The target is the DUF1659 domain-containing protein from Acidaminococcus.

Target sequence: MAIQKQLTAVTLQLEVSNGVDKNDQPKFKNISYEKLAREATPEKLAEVGKEFGNLMQEAPKGMYVVERHALNEVA

Starting binder sequence: EEELEEVAEALEELAERIEVEDESDESGRSARVRRTLRRLARLVREVFDPESARAVALALVRLLRRAIPGDEAVRYFRERFGLQ

All the structures and binding effects described here come from computation rather than measurement.

Q: Binder E46, in a loop, forms a salt bridge with target K44, while binder L63, in helix 3, rests against target F52, L55 and M56. What happens with E46Q and L63Q?

A: Predicted binding is weaker, so the starting design stays. Q46 hydrogen-bonds to target K44. Q63 hydrogen-bonds to target Y33 and still meets L55 and M56, but both it and binder L40 lose contact with target F52. A polar amide probably suits this greasy patch less well than leucine, although the two mutations cannot be judged separately.

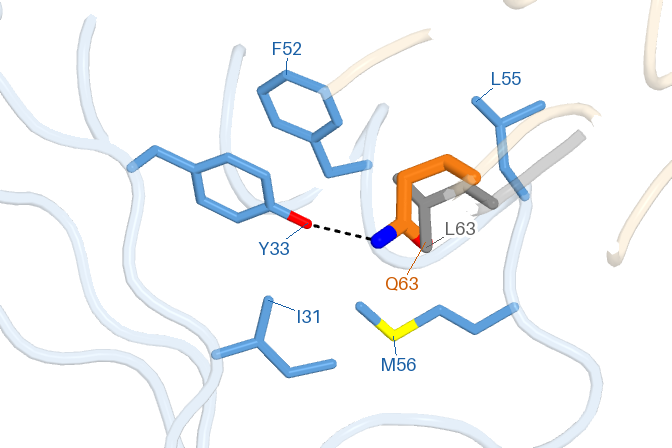
L63Q is shown with the old side chain in gray, the new one in orange, and target I31, Y33, F52, L55 and M56 in blue. These views use one predicted model apiece and draw its polar contacts as dashes; the text counts only contacts that most of the models share.

Q: Binder L40, in helix 2, lies against target E51 and F52, and binder A67, in helix 3, touches target L55. How does a candidate with L40R and A67W fare?

A: The modelled interaction gets much weaker, and neither mutation is kept. No reliable bound arrangement emerges, so the new contacts are unknown. Burying a charge beside target F52 could be costly, as could fitting tryptophan into the space of an alanine.

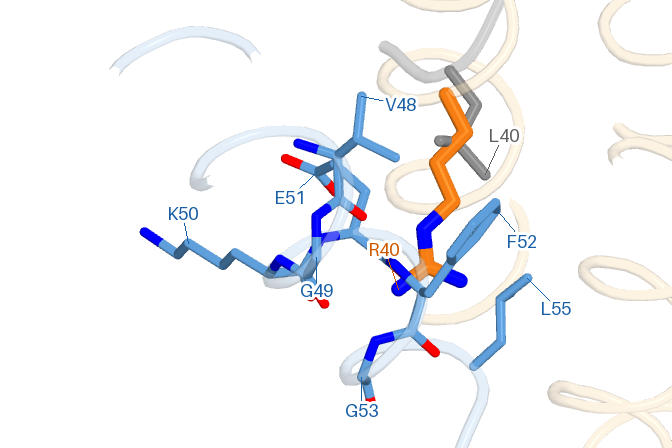
L40R is overlaid on the earlier design's pose, near target V48, E51, F52 and L55.

Q: Consider again binder E46, paired with target K44, and binder L63, against target F52, L55 and M56. What do E46D and L63F do?

A: The pair is predicted to be damaging and is dropped. D46 preserves the salt bridge. F63 reaches target L14 and I31 and keeps F52 and M56, but leaves L55. Elsewhere, binder T36 loses its hydrogen bond to target E51, binder F48 separates from target F52, and binder R66 comes near the like-charged target K29. The larger ring may gain its new contacts by shifting the rest of the interface.

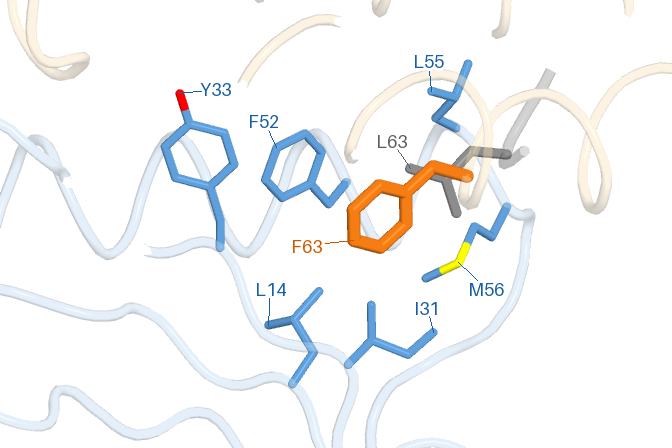
L63F appears with target L14, I31, Y33, F52, L55 and M56.

Q: In binder helix 2, T36 hydrogen-bonds to target E51 and sits against E51, N54 and L55. Binder R39 leans on the same glutamate and forms a salt bridge with it. What follows from T36L and R39N?

A: Predicted binding is far weaker, and the starting design stands. The candidate cannot be placed on the target with confidence. Leucine has no hydroxyl and asparagine is short and neutral, so a plausible cause is that target E51 loses its polar partners.

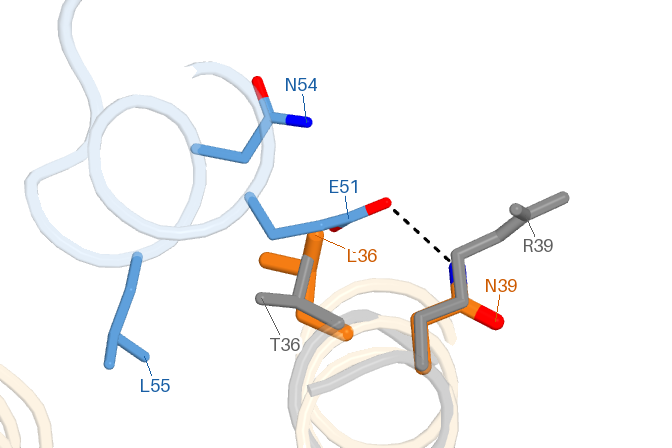
T36L and R39N are drawn beside target E51, N54 and L55.

Q: The binder's loop residue F48 nestles among target L36, V48 and F52, and its helix 3 residue L64 touches target L55. What is the effect of F48Y and L64I?

A: These mutations are predicted to be tolerated, with about the same binding, and are not carried forward. Y48 lies against target K35 and L36, while I64 has no lasting target contact. Binder V47 gains target A40, and binder D49 stops resting on target K35. The site seems able to accommodate another aromatic ring, and the contact made by L64 appears dispensable.

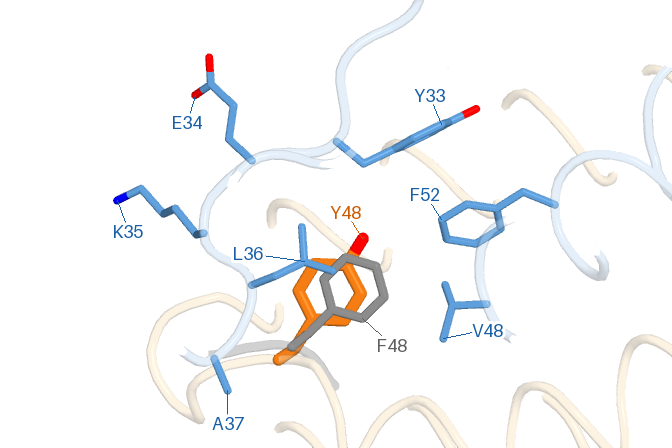
F48Y is shown among target Y33 through A37, V48 and F52.

Q: Binder R32, in helix 2, hydrogen-bonds to the backbone of target N54. The binder's own E51, in helix 3, only grazes target K35. What comes of R32Y and E51H?

A: The modelled interaction gets weaker, so both are left behind. Y32 rests on target N54 without the hydrogen bond, and H51 makes no persistent contact. Losing that bond may matter, as may removing a negative charge near target K35, but this candidate does not separate the effects.

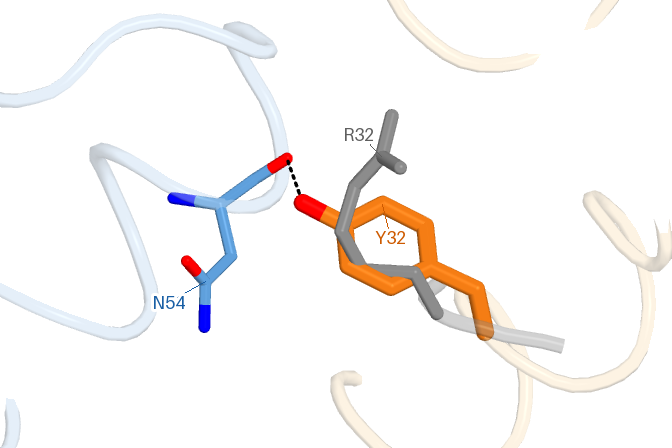
R32Y is drawn next to target N54.

Q: Binder R39 pairs with target E51, and binder F48 contacts target L36, V48 and F52. How does the design respond to R39Y and F48V?

A: This combination is predicted to be severely damaging and is discarded. There is no trustworthy complex to inspect. Tyrosine cannot form the salt bridge, and valine fills much less space than phenylalanine, so either or both could be responsible.

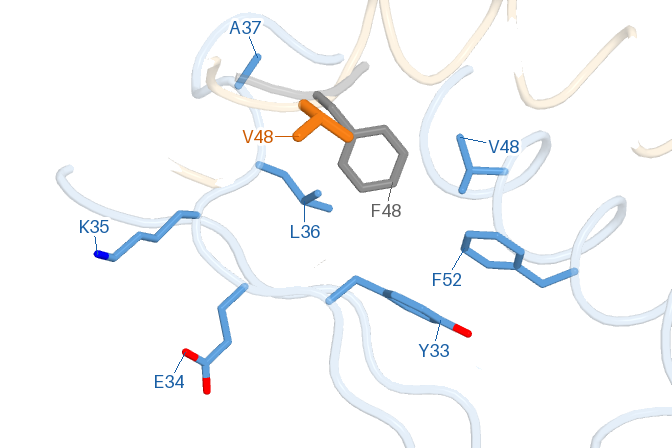
F48V appears with target Y33 through A37, V48 and F52.

Q: Binder L40 sits against target E51 and F52, while binder R66, in helix 3, just brushes target Q57. What about L40R with R66E?

A: Predicted binding is much weaker, and the best design so far is unchanged. The model finds no convincing placement. Both candidates containing L40R behave this way, which casts suspicion on arginine at this hydrophobic position, although it is never tested alone.

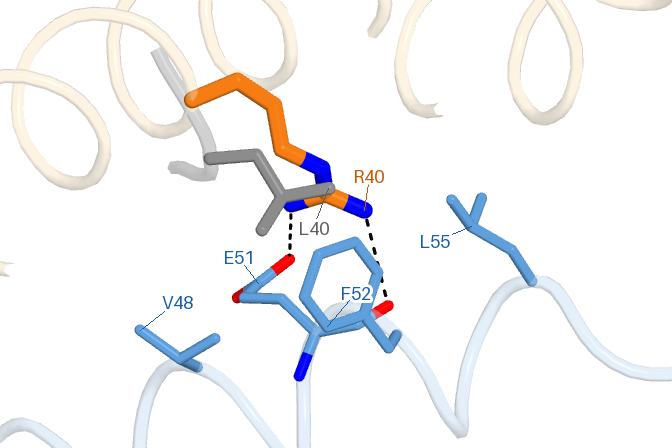
L40R is shown with target V48, E51, F52 and L55.

Q: In binder helix 3, L60 touches target F52, and L63 covers target F52, L55 and M56. What happens with L60V and L63F?

A: The modelled interaction gets far weaker, and the pair is set aside. No dependable arrangement is found. L63F still allows a defined complex when paired with E46D, so shortening one leucine while enlarging its neighbour may be especially awkward around target F52. Shape probably matters here as well as hydrophobicity.

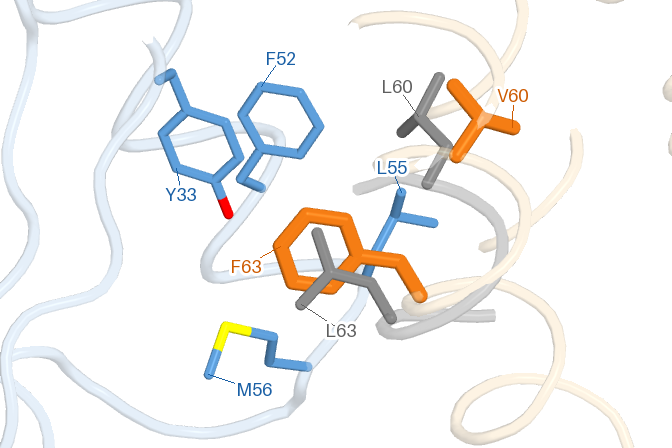
L63F and L60V are drawn with target Y33, F52, L55 and M56.

Q: Binder L40 meets target E51 and F52, and binder F48 meets target L36, V48 and F52. Where do L40Y and F48V lead?

A: They are predicted to be highly damaging, and neither is adopted. The binder's position is too uncertain to assign contacts. A ring added at position 40 apparently cannot replace the one removed at 48, and may itself cause crowding. Both candidates with F48V fare badly, whereas the one with F48Y holds steady, suggesting a need for bulk there.

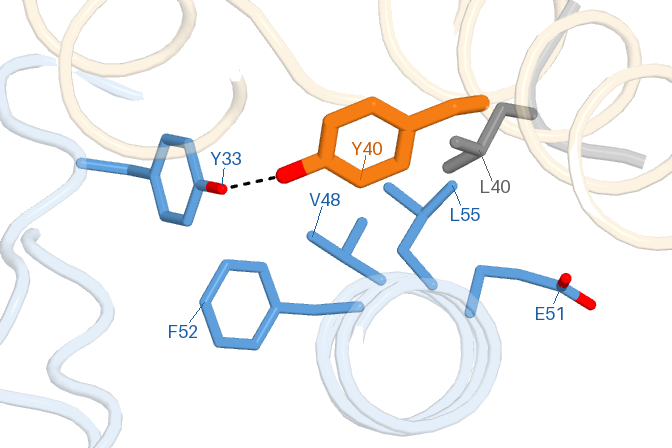
L40Y appears among target Y33, V48, E51, F52 and L55.

Q: Binder S30, in helix 2, has no regular target contact. Binder D49, in the loop, lies against target K35 and shares a backbone-to-backbone hydrogen bond with it, while binder E51 skims that lysine. What do S30L, D49S and E51S do?

A: Predicted binding is essentially unchanged, so the starting design is retained. L30 makes no stable contact, and S51 still only skims target K35. S49 keeps the backbone bond and adds a hydrogen bond to the backbone of K35, while binder F48 gains target Y33. Neither negative charge seems essential, which also makes charge loss a less likely explanation for the earlier result with E51H.

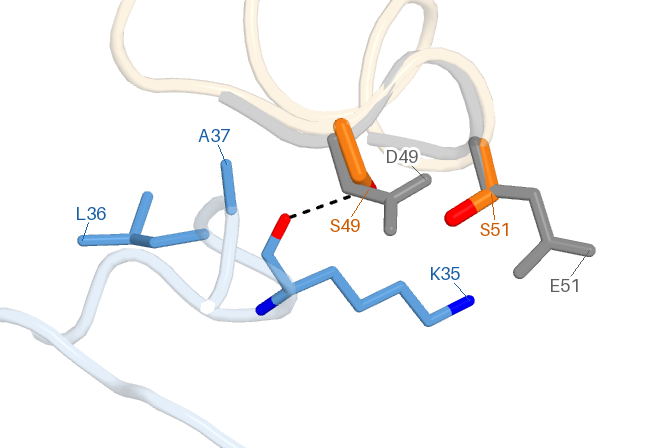
D49S and E51S are shown beside target K35, L36 and A37.

Q: Binder R39 forms a salt bridge with target E51, binder L40 contacts target E51 and F52, and binder D49 lies along target K35. How do R39Y, L40Q and D49E fare together?

A: The modelled interaction gets much weaker, and all three are dropped. Y39 hydrogen-bonds to target E47 and touches target E51 without a salt bridge. Q40 keeps target E51 but loses F52, and binder A67 leaves target L55. E49 retains the backbone bond, touches target A37 and forms a salt bridge with target R38. That new pairing apparently cannot offset the losses along helix 2.

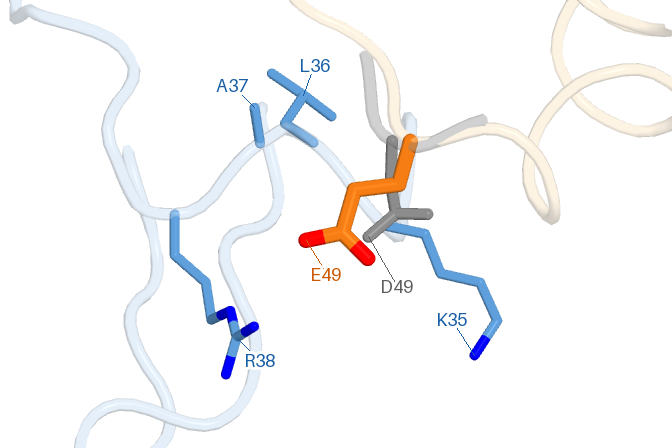
D49E is drawn with target K35, L36, A37 and R38.

Q: Binder E46 pairs with target K44, binder D49 bonds through its backbone to target K35, and binder R66 lightly touches target Q57. What results from E46P, D49S and R66Q?

A: Predicted binding is stronger, and this candidate becomes the best design so far. P46 rests against target K44, S49 hydrogen-bonds to the backbone of target K35, and Q66 remains at the fringe of target Q57. Binder F48 loses contact with target F52. Proline may stiffen the loop in a useful shape, which glutamine and aspartate would not do. Still, no single mutation can take the credit, and D49S also appears in a candidate with no gain.

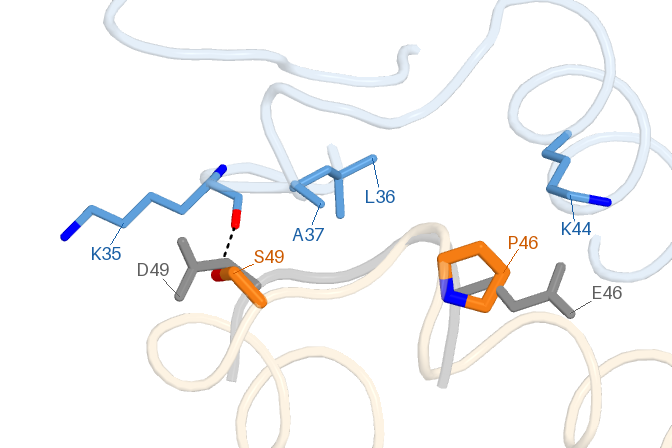
D49S and E46P appear with target K35, L36, A37 and K44.

Q: In this updated binder, L43 in helix 2 lies against target K44, E47 and V48, and A67 only just reaches target L55. What happens with L43E and A67R?

A: The pair is predicted to be damaging and is not kept. E43 still touches target K44 and V48 and forms a salt bridge with K44, but sits close to the negative target E47. R67 lies on target L55 and hydrogen-bonds to the backbone of M56. Binder E51 gains a salt bridge with target K35, while binder L63 loses target F52. Charge repulsion and poorer hydrophobic packing may outweigh the added polar bonds.

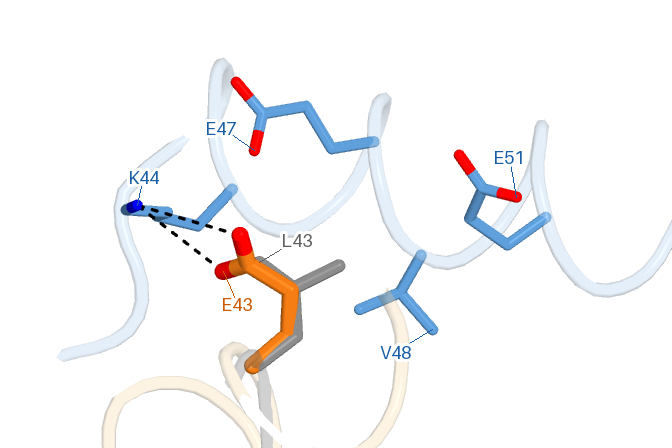
L43E is shown among target K44, E47, V48 and E51.

Q: Binder G28 is a loop residue with no sustained target contact. Binder S52, in helix 3, touches target K35 and hydrogen-bonds to its backbone. What is the effect of G28S and S52A?

A: The modelled interaction gets stronger, and both mutations are carried forward. S28 has no consistent contact either, and A52 touches target K35 without the hydrogen bond. Binder V47 gains target L36, binder F48 regains target F52, and binder S49 recovers the backbone-to-backbone bond with K35. Meanwhile, binder L60 and L64 lose target F52 and L55, respectively. Alanine favors helices and may help the adjoining loop settle, though G28S could contribute too.

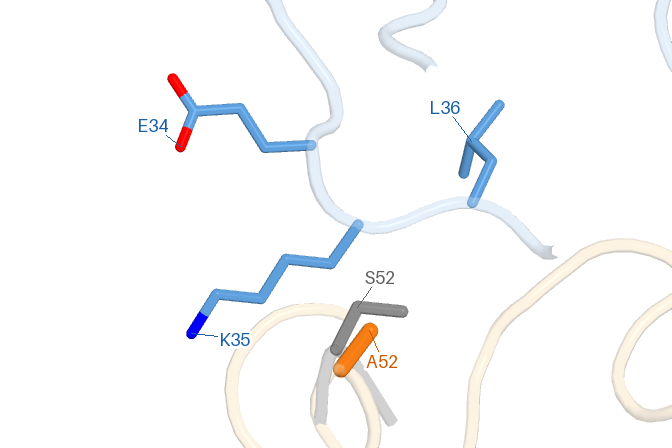
S52A is drawn beside target E34, K35 and L36.

Q: Neither binder E2, in a loop at the start of the chain, nor binder V56, in helix 3, keeps in contact with the target. What do E2I and V56L do?

A: They are predicted to be advantageous and join the best design so far. I2 makes no lasting target contact, L56 grazes target F52, and binder L37 now rests on target L55. Leucine may fill space or support the helix better than valine, but these small contact changes do not fully explain the gain.

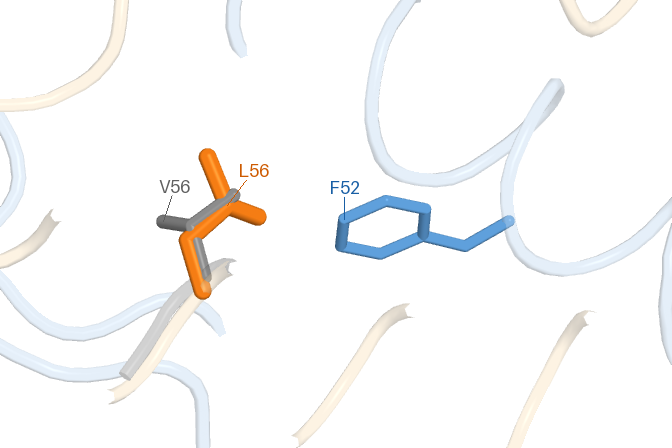
V56L appears next to target F52.

The best design overall carries E2I, G28S, E46P, D49S, S52A, V56L and R66Q. Its predicted binding is far stronger than that of the starting design, and its interface is modelled with confidence.

Final binder sequence: EIELEEVAEALEELAERIEVEDESDESSRSARVRRTLRRLARLVRPVFSPEAARALALALVRLLRQAIPGDEAVRYFRERFGLQ

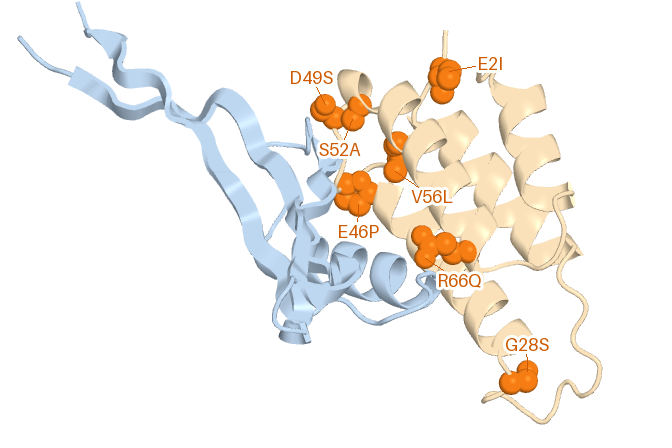
The whole final complex is shown with the target in pale blue, the binder in pale orange and the side chains that differ from the start as orange spheres.

Against this target, the predictions favor a binder that covers the hydrophobic surface formed by target L36, V48, F52, L55 and M56 with well-fitted nonpolar side chains. On the binder, that means leucines at 40, 43 and 63, valine at 47 and an aromatic ring at 48, supported by L37 and the small A67. Beside this patch, they favor keeping the hydroxyl of binder T36 and the positive charge of binder R39 as partners for target E51. Binder R29 and Q66 add hydrogen bonds to the target backbone at N54 and Q57, respectively.

In the binder's loop, the predictions favor backbone pairing, from V47 to target A37 and from S49 to target K35, accompanied by proline at 46 and alanine at 52. Acidic side chains at 46 and 49 appear unnecessary. Because the mutations come in groups, these preferences are inferences. With that caution, the predictions argue against charged or polar replacements for the binder's central leucines, larger rings at 40 or 63, a small side chain at 48, and new salt bridges gained at the expense of hydrophobic fit.